Engineer: The target is a bacterial DUF5343 domain-containing protein: MGLTNAYTVAVGRIPDLFEKIRDGQAPELFTTQLLKDWGFASSNDRAFIPLLKELGFLSPDGKPTSLYHEYRDHSRSKAVMAQGIRNAYGDIFLIKEHPTENDKDVIQGKFKSFHNVSDHVASLMTKTFLALLKLSDLHAPSPKKTAVPESEKEPKKEDEKEDEKKEHPNKPFLQPSGLFYNIQIHLPATKDVEVYNAIFKSLREHLIED

The starting design is a 75-residue minibinder: GPHDFNQPRILNIRREREGERTRIRIDLEMPDLDDPNPKERRRYRLIVLMTRKAIGVRFTDLKTGDSDYHYERLQ

Predicted structure:
Amino acid sequence: MGLTNAYTVAVGRIPDLFEKIRDGQAPELFTTQLLKDWGFASSNDRAFIPLLKELGFLSPDGKPTSLYHEYRDHSRSKAVMAQGIRNAYGDIFLIKEHPTENDKDVIQGKFKSFHNVSDHVASLMTKTFLALLKLSDLHAPSPKKTAVPESEKEPKKEDEKEDEKKEHPNKPFLQPSGLFYNIQIHLPATKDVEVYNAIFKSLREHLIED
Amino acid sequence: GPHDFNQPRILNIRREREGERTRIRIDLEMPDLDDPNPKERRRYRLIVLMTRKAIGVRFTDLKTGDSDYHYERLQ
Repeated sequence: MGLTNAYTVAVGRIPDLFEKIRDGQAPELFTTQLLKDWGFASSNDRAFIPLLKELGFLSPDGKPTSLYHEYRDHSRSKAVMAQGIRNAYGDIFLIKEHPTENDKDVIQGKFKSFHNVSDHVASLMTKTFLALLKLSDLHAPSPKKTAVPESEKEPKKEDEKEDEKKEHPNKPFLQPSGLFYNIQIHLPATKDVEVYNAIFKSLREHLIED
Repeated sequence: GPHDFNQPRILNIRREREGERTRIRIDLEMPDLDDPNPKERRRYRLIVLMTRKAIGVRFTDLKTGDSDYHYERLQ
């Protein structure tokens, strides 16, 4: 999901919610009844469950994820929230790497156009995002990463001119758009998002164009 | 191809465009990446978001909901 439509009208309660998550035991299942037991008994507080799912704190079934458990480590909570925000609001980070309250109008415009909602609803989405941002540290080191990818057994096949599988119109004197090769790439068996980033970054110009 | 137990298999791939933004969703099947001696294959989802100026990548275990994300500004 590139930009969540999840929001709460109870924006001011967001810090209290995450304080309960951080300082309490992780439940087996995060439910509306749990919210009520924690003092979040308003019907408006039910919106926290979809929000937590979009942040990656809960699985689709409502079970705490590893990100939820990492948030309970006080030394990592702000870095974990930064990761959660990147999970839920990826499109905002495509606009600006370190958004702030000064970006409020641009961010609200993004919610409005992306979700085709009223200014009022977009404002609530924006306030929700900014409240989560205050609980985060976007400059903190990323949460722990996947181990070294096993797919790195494949050497860089593109080091050589035999990029494998060739379309003949690979000539420097042609227009750049006429220099396509048929390249087969095996995706690596890894969780390392930096490896995937490198692969798709190298292909980006071809994937963006029609 | 995907004959090998260890090879990732693409289950689904979709590309969507909205203005300057491109989203690619790839559903993958490969050995359980959290198991050092995997006996089962697991489903994962790779989301790639990109513009002319930036790329974002998210990788999610579809059973557990665990995910990781990487962002890079390109200028």

Where do they meet?

Analyst: The binder's strands lie against the target's helix from Val193 to Leu207, the loop before it and a helical patch around Leu94. The structures and outcomes I describe come from a prediction model, so real binding may differ.

Engineer: What does Arg52Tyr/Ala54Phe do to the binder?

Analyst: Predicted binding is reduced. Arg52, in a loop, makes a backbone hydrogen bond to the target's Arg204, and Ala54 rests on its Leu94. Two aromatic rings may crowd this area, but the model cannot place the variant reliably.

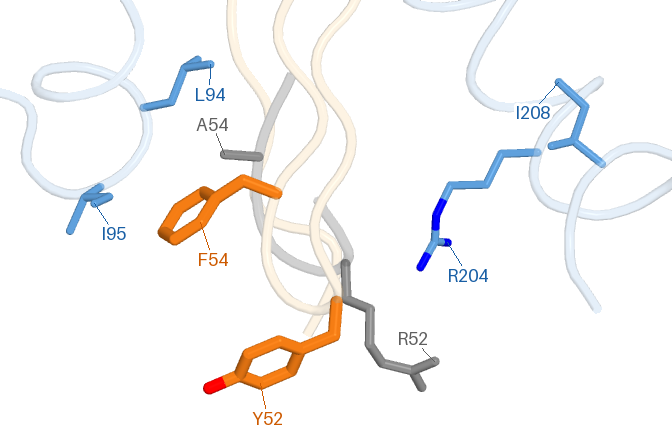
Arg52Tyr/Ala54Phe near Leu94 and Arg204, with old side chains gray, new ones orange and target residues blue. The close-ups each come from a single predicted structure, whose polar contacts are dashed; only those that persist from model to model count as bonds in the text.

Engineer: And Arg17Met/Thr51Tyr?

Analyst: It ranks lower than the start. Arg17 hydrogen-bonds to the target's backbone at Ile208 and Glu209, which a methionine side chain cannot do, and Thr51 touches its Leu94. The new pose is too uncertain to show what either replacement does.

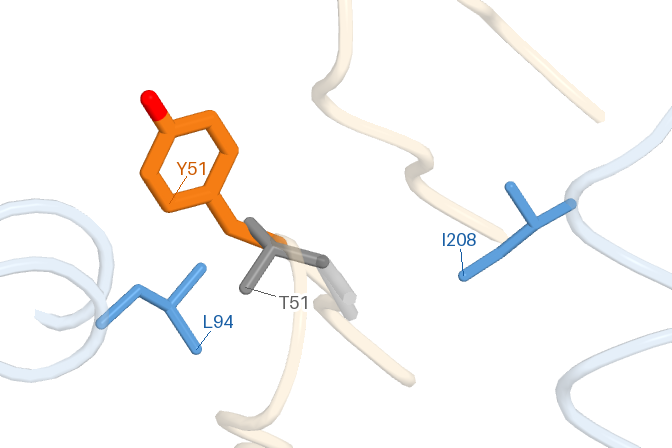
Thr51Tyr near Leu94 and Ile208, with the variant laid onto the earlier pose.

Engineer: How does Ile13Gln/Val57Thr/Asp68Lys fare?

Analyst: It comes out ahead in the prediction and becomes the best design so far. On strand 4, Thr57 keeps valine's packing against the target helix and adds a hydrogen bond to Asn197. Gln13 reaches the target's Leu179, where isoleucine had no steady partner, and Lys68 touches Val193 as aspartate did. The new hydrogen bond plausibly helps, though no edit is isolated.

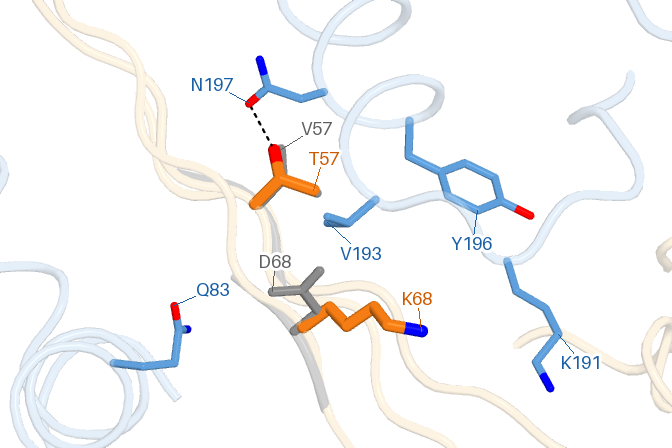
Val57Thr/Asp68Lys beside Val193, Tyr196 and Asn197.

Engineer: What about Thr51Asn on that design?

Analyst: Predicted binding is greatly improved, and the edit is kept. Thr51, at the end of strand 3, only grazes the target in that design. Asn51 lies against the target's Leu94 and hydrogen-bonds to its backbone as the pose shifts. The amide probably reaches a backbone group that the shorter threonine cannot.

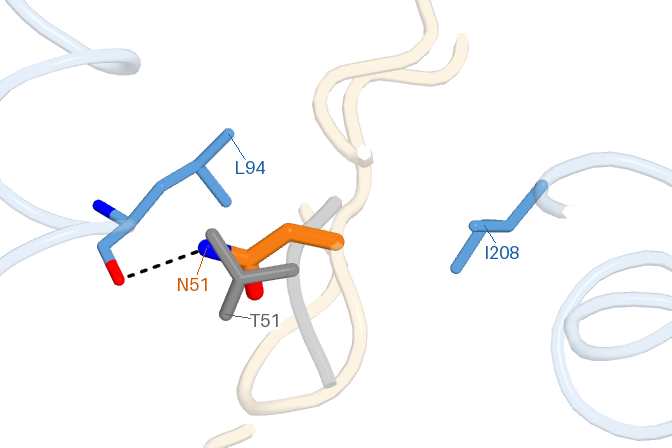
Thr51Asn with Leu94 and Ile208.

Engineer: Next is Arg45Leu/Asn51His/Ile55Met.

Analyst: That falls far behind the best design so far in the prediction. His51 still touches the target's Leu94 but loses the hydrogen bond to it, bonding through its backbone to Arg204 in a shifted pose. Met55 keeps isoleucine's partners, and position 45 has little contact either way. I suspect the lost Leu94 bond most.

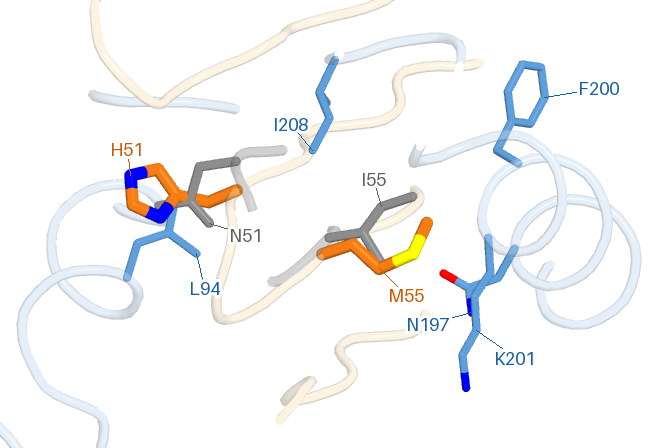
Asn51His/Ile55Met near Leu94, Asn197, Phe200 and Lys201.

Engineer: What happens with Arg14Asn/Arg21Tyr?

Analyst: It ranks much lower. Arg14 forms a salt bridge with the target's Asp159, and Arg21, on strand 2, forms one with Asp91 while touching Phe114. Asn14 has no steady partner, and Tyr21 settles on Ile95. Giving up both charge pairs is a likely cost.

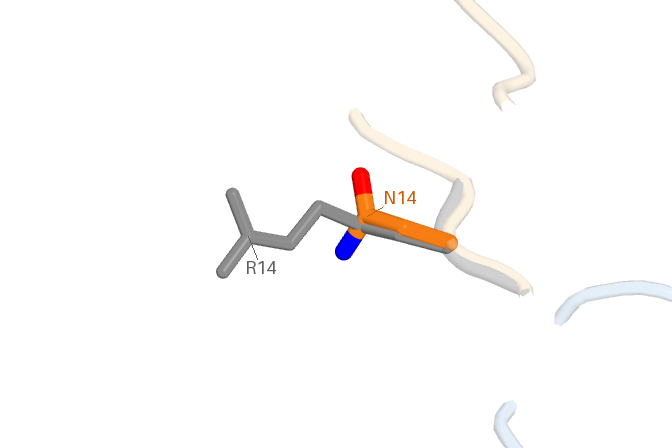
Arg14Asn, with the old binder laid onto the new pose and no target residue close enough to draw.

Engineer: And Leu33Tyr/Asp34Glu/Ala54Leu?

Analyst: It is predicted to be strongly deleterious. In the binder's loop, Tyr33 keeps leucine's contacts with the target's Ala189 and Thr190 but not Lys191, while Glu34 preserves the salt bridge to Lys191. Leu54 loses alanine's contact with Leu94, and the pose moves. Position 54 may need to stay small, but it never changes alone.

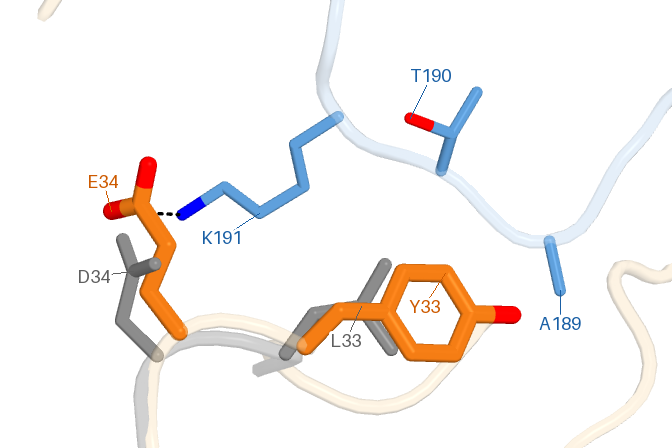
Leu33Tyr/Asp34Glu at Ala189, Thr190 and Lys191, with the old binder laid onto the new pose.

Engineer: How about Lys53Arg/Ser67Thr?

Analyst: Predicted binding is sharply reduced. Either residue at 53 only brushes the target's Leu94. Ser67, on strand 5, hydrogen-bonds to the target's backbone at Ala147 and Val148, whereas Thr67 merely grazes Asn87. That loss could matter, but those bonds are absent from other predictions with serine, so the explanation is weak.

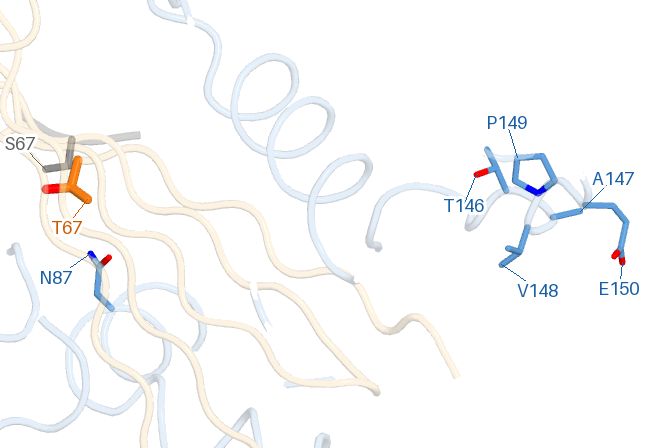
Ser67Thr near Asn87, Ala147 and Val148.

Engineer: What does Arg15Ile/Thr22Val give?

Analyst: It ranks higher, so both edits carry forward. On strand 1, Arg15 bonds to the target's Leu207 backbone and pairs with Asp210; Ile15 instead nestles against Tyr181 and Ile183. Val22 packs against Leu207 and Ile208, which threonine hardly reached. As the pose shifts, the binder's Arg17 picks up a bond to the Leu207 backbone. Nonpolar side chains seem to suit these hydrophobic patches.

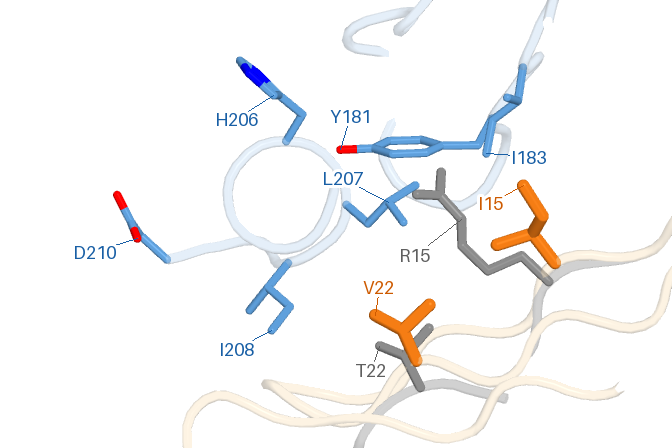
Arg15Ile/Thr22Val among Tyr181, Ile183, Leu207 and Ile208.

Engineer: And Asp32Asn/Thr57Ile/His70Phe?

Analyst: The candidate is predicted to impair binding severely. Asn32 loses aspartate's salt bridge to the target's Lys191, and Ile57 still packs against the helix but cannot hydrogen-bond to Asn197. Phe70 keeps histidine's neighbours. The lost polar bonds may explain it, along with a shift that takes the binder's Ile26 and Met50 off Phe200.

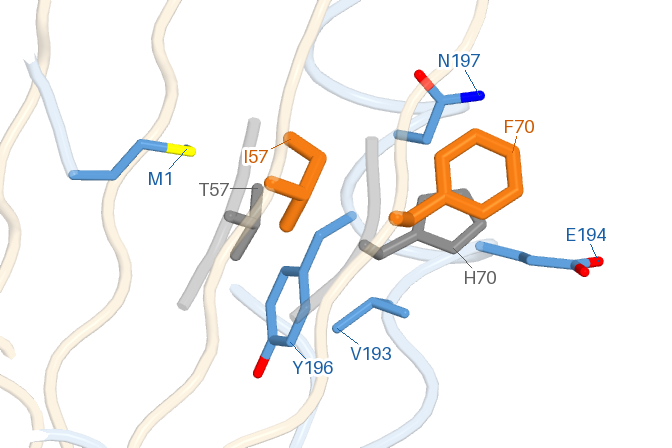
Thr57Ile/His70Phe beside Val193, Glu194, Tyr196 and Asn197.

Engineer: What about Leu28His/Val48Gly?

Analyst: Predicted binding is essentially unchanged, so the best design so far stays. His28 touches the target's Leu187 as leucine does, while Gly48 gives up most of valine's contact with Phe200. New packing by the binder's Ile10 and Ile24 may compensate.

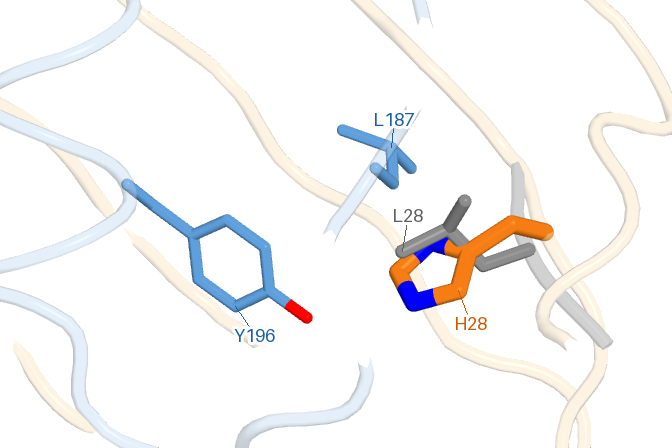
Leu28His with Leu187 and Tyr196.

Engineer: How does Lys68Tyr/Tyr69Leu compare?

Analyst: It is predicted to be neutral and is not kept. On strand 5, Tyr68 adds the target's Lys191 to its Val193 contact. Leu69 stays on Gln83 and Arg86 and gains Met1, but loses tyrosine's hydrogen bond to the Arg86 backbone. Gains and losses appear to balance.

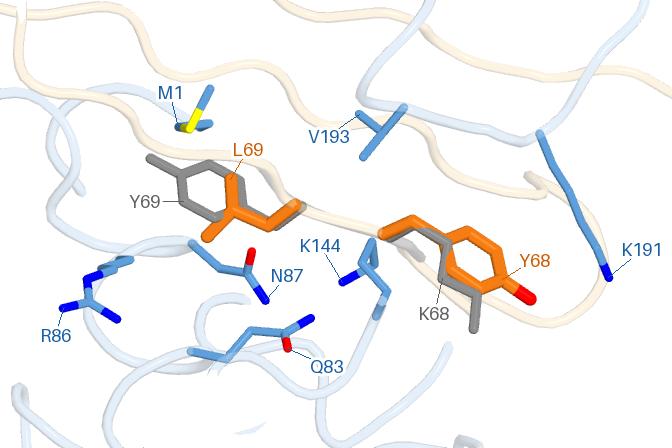
Lys68Tyr/Tyr69Leu near Met1, Gln83, Arg86, Lys191 and Val193.

Engineer: Next is Met30Leu/Arg52Glu/Thr57Ile.

Analyst: It ranks far lower. Glu52 keeps the backbone bond to the target's Arg204 but loses arginine's salt bridges to Glu205 and Asp210, bringing negative charge to an acidic patch. Ile57 again lacks the Asn197 hydrogen bond, while Leu30 gains contact with Ala189. Either polar loss could be responsible.

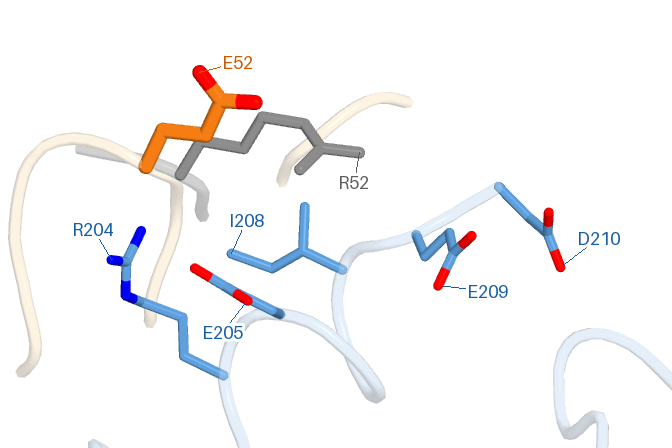
Arg52Glu with Arg204, Glu205, Ile208 and Asp210.

Engineer: And Ser67Tyr/Tyr71Asp?

Analyst: This comes out far behind in the prediction. Tyr67 finds contacts that serine lacks, with the target's Leu55, Gly56 and Leu67. Asp71 pairs with Arg86 but gives up tyrosine's packing on Phe93 and Glu97 and its bond to the Phe93 backbone. The ring at 71 may be worth more than those gains, or position 67 may tolerate little bulk.

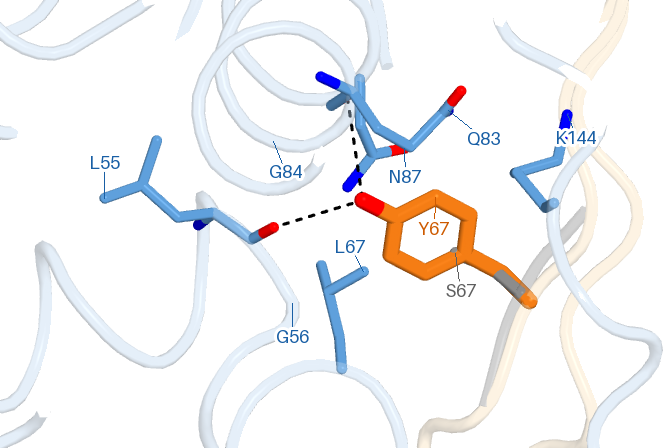
Ser67Tyr near Leu55, Gly56, Leu67 and Asn87, with the old binder laid onto the new pose.

Engineer: What does Tyr44Phe/Arg58Trp do?

Analyst: It ranks about level and is not carried forward. Phe44 touches the target's Lys191 just as tyrosine does. Arg58 touches only Asn87, while Trp58 hydrogen-bonds to it and spreads over Met1, Arg86 and Gly90. The contacts do not explain why that brings no gain.

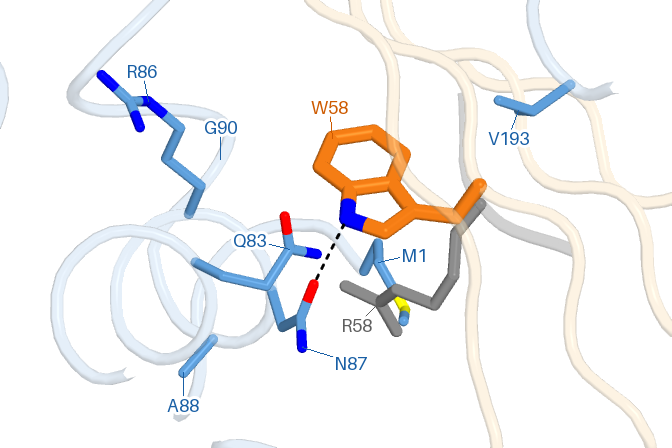
Arg58Trp among Met1, Arg86, Asn87 and Gly90.

Engineer: How about Met50Gln?

Analyst: Predicted binding is reduced. Met50, on strand 3, fits among the target's Phe200, Arg204, Leu207 and Ile208. Gln50 keeps only Arg204, and the pose shifts. The side chains are similar in length, so the polar amide is probably a poor match for this hydrophobic patch.

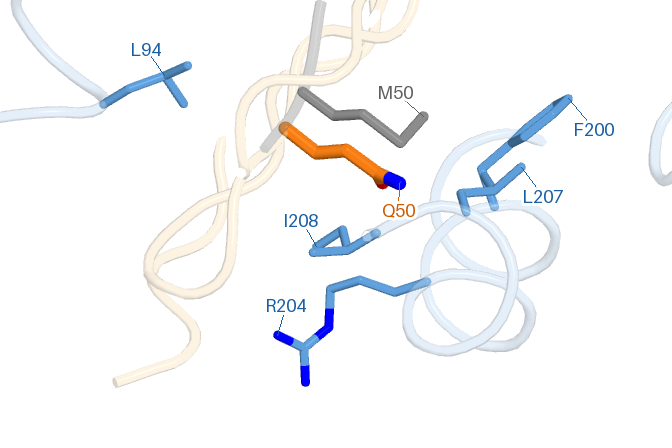
Met50Gln near Phe200, Arg204, Leu207 and Ile208.

Engineer: Which design is best overall?

Analyst: The one carrying Ile13Gln/Arg15Ile/Thr22Val/Thr51Asn/Val57Thr/Asp68Lys. It ranks far above the start, and its predicted interface is confident: GPHDFNQPRILNQRIEREGERVRIRIDLEMPDLDDPNPKERRRYRLIVLMNRKAIGTRFTDLKTGDSKYHYERLQ

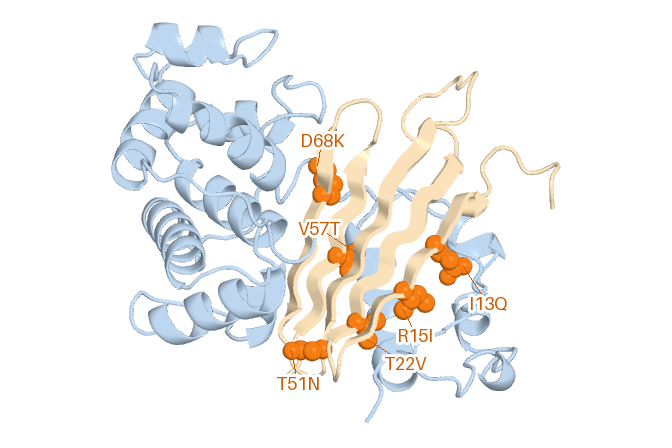
The final complex, with the target pale blue, the binder pale orange and side chains that differ from the start as orange spheres.

Engineer: What does this target want from a binder?

Analyst: The clearest evidence comes from single edits: the predictions favor asparagine at binder position 51, bonding to the target's Leu94 backbone, and nonpolar methionine at 50, against Phe200, Leu207 and Ile208.

Grouped edits suggest hydrophobic side chains at 15 and 22, threonine at 57 for the target's Asn197, and tyrosine at 71 for its Phe93. They also favor keeping charges matched: the binder's Arg21 with Asp91, Arg52 with Glu205 and Asp210, and acidic residues at 32 and 34 with Lys191. Binder positions 28, 44, 48, 58, 68 and 69 look more tolerant.

The predictions argue against a polar residue at 50 and, less firmly, against rings at 51, negative charge at 52 and added bulk at 54 or 67.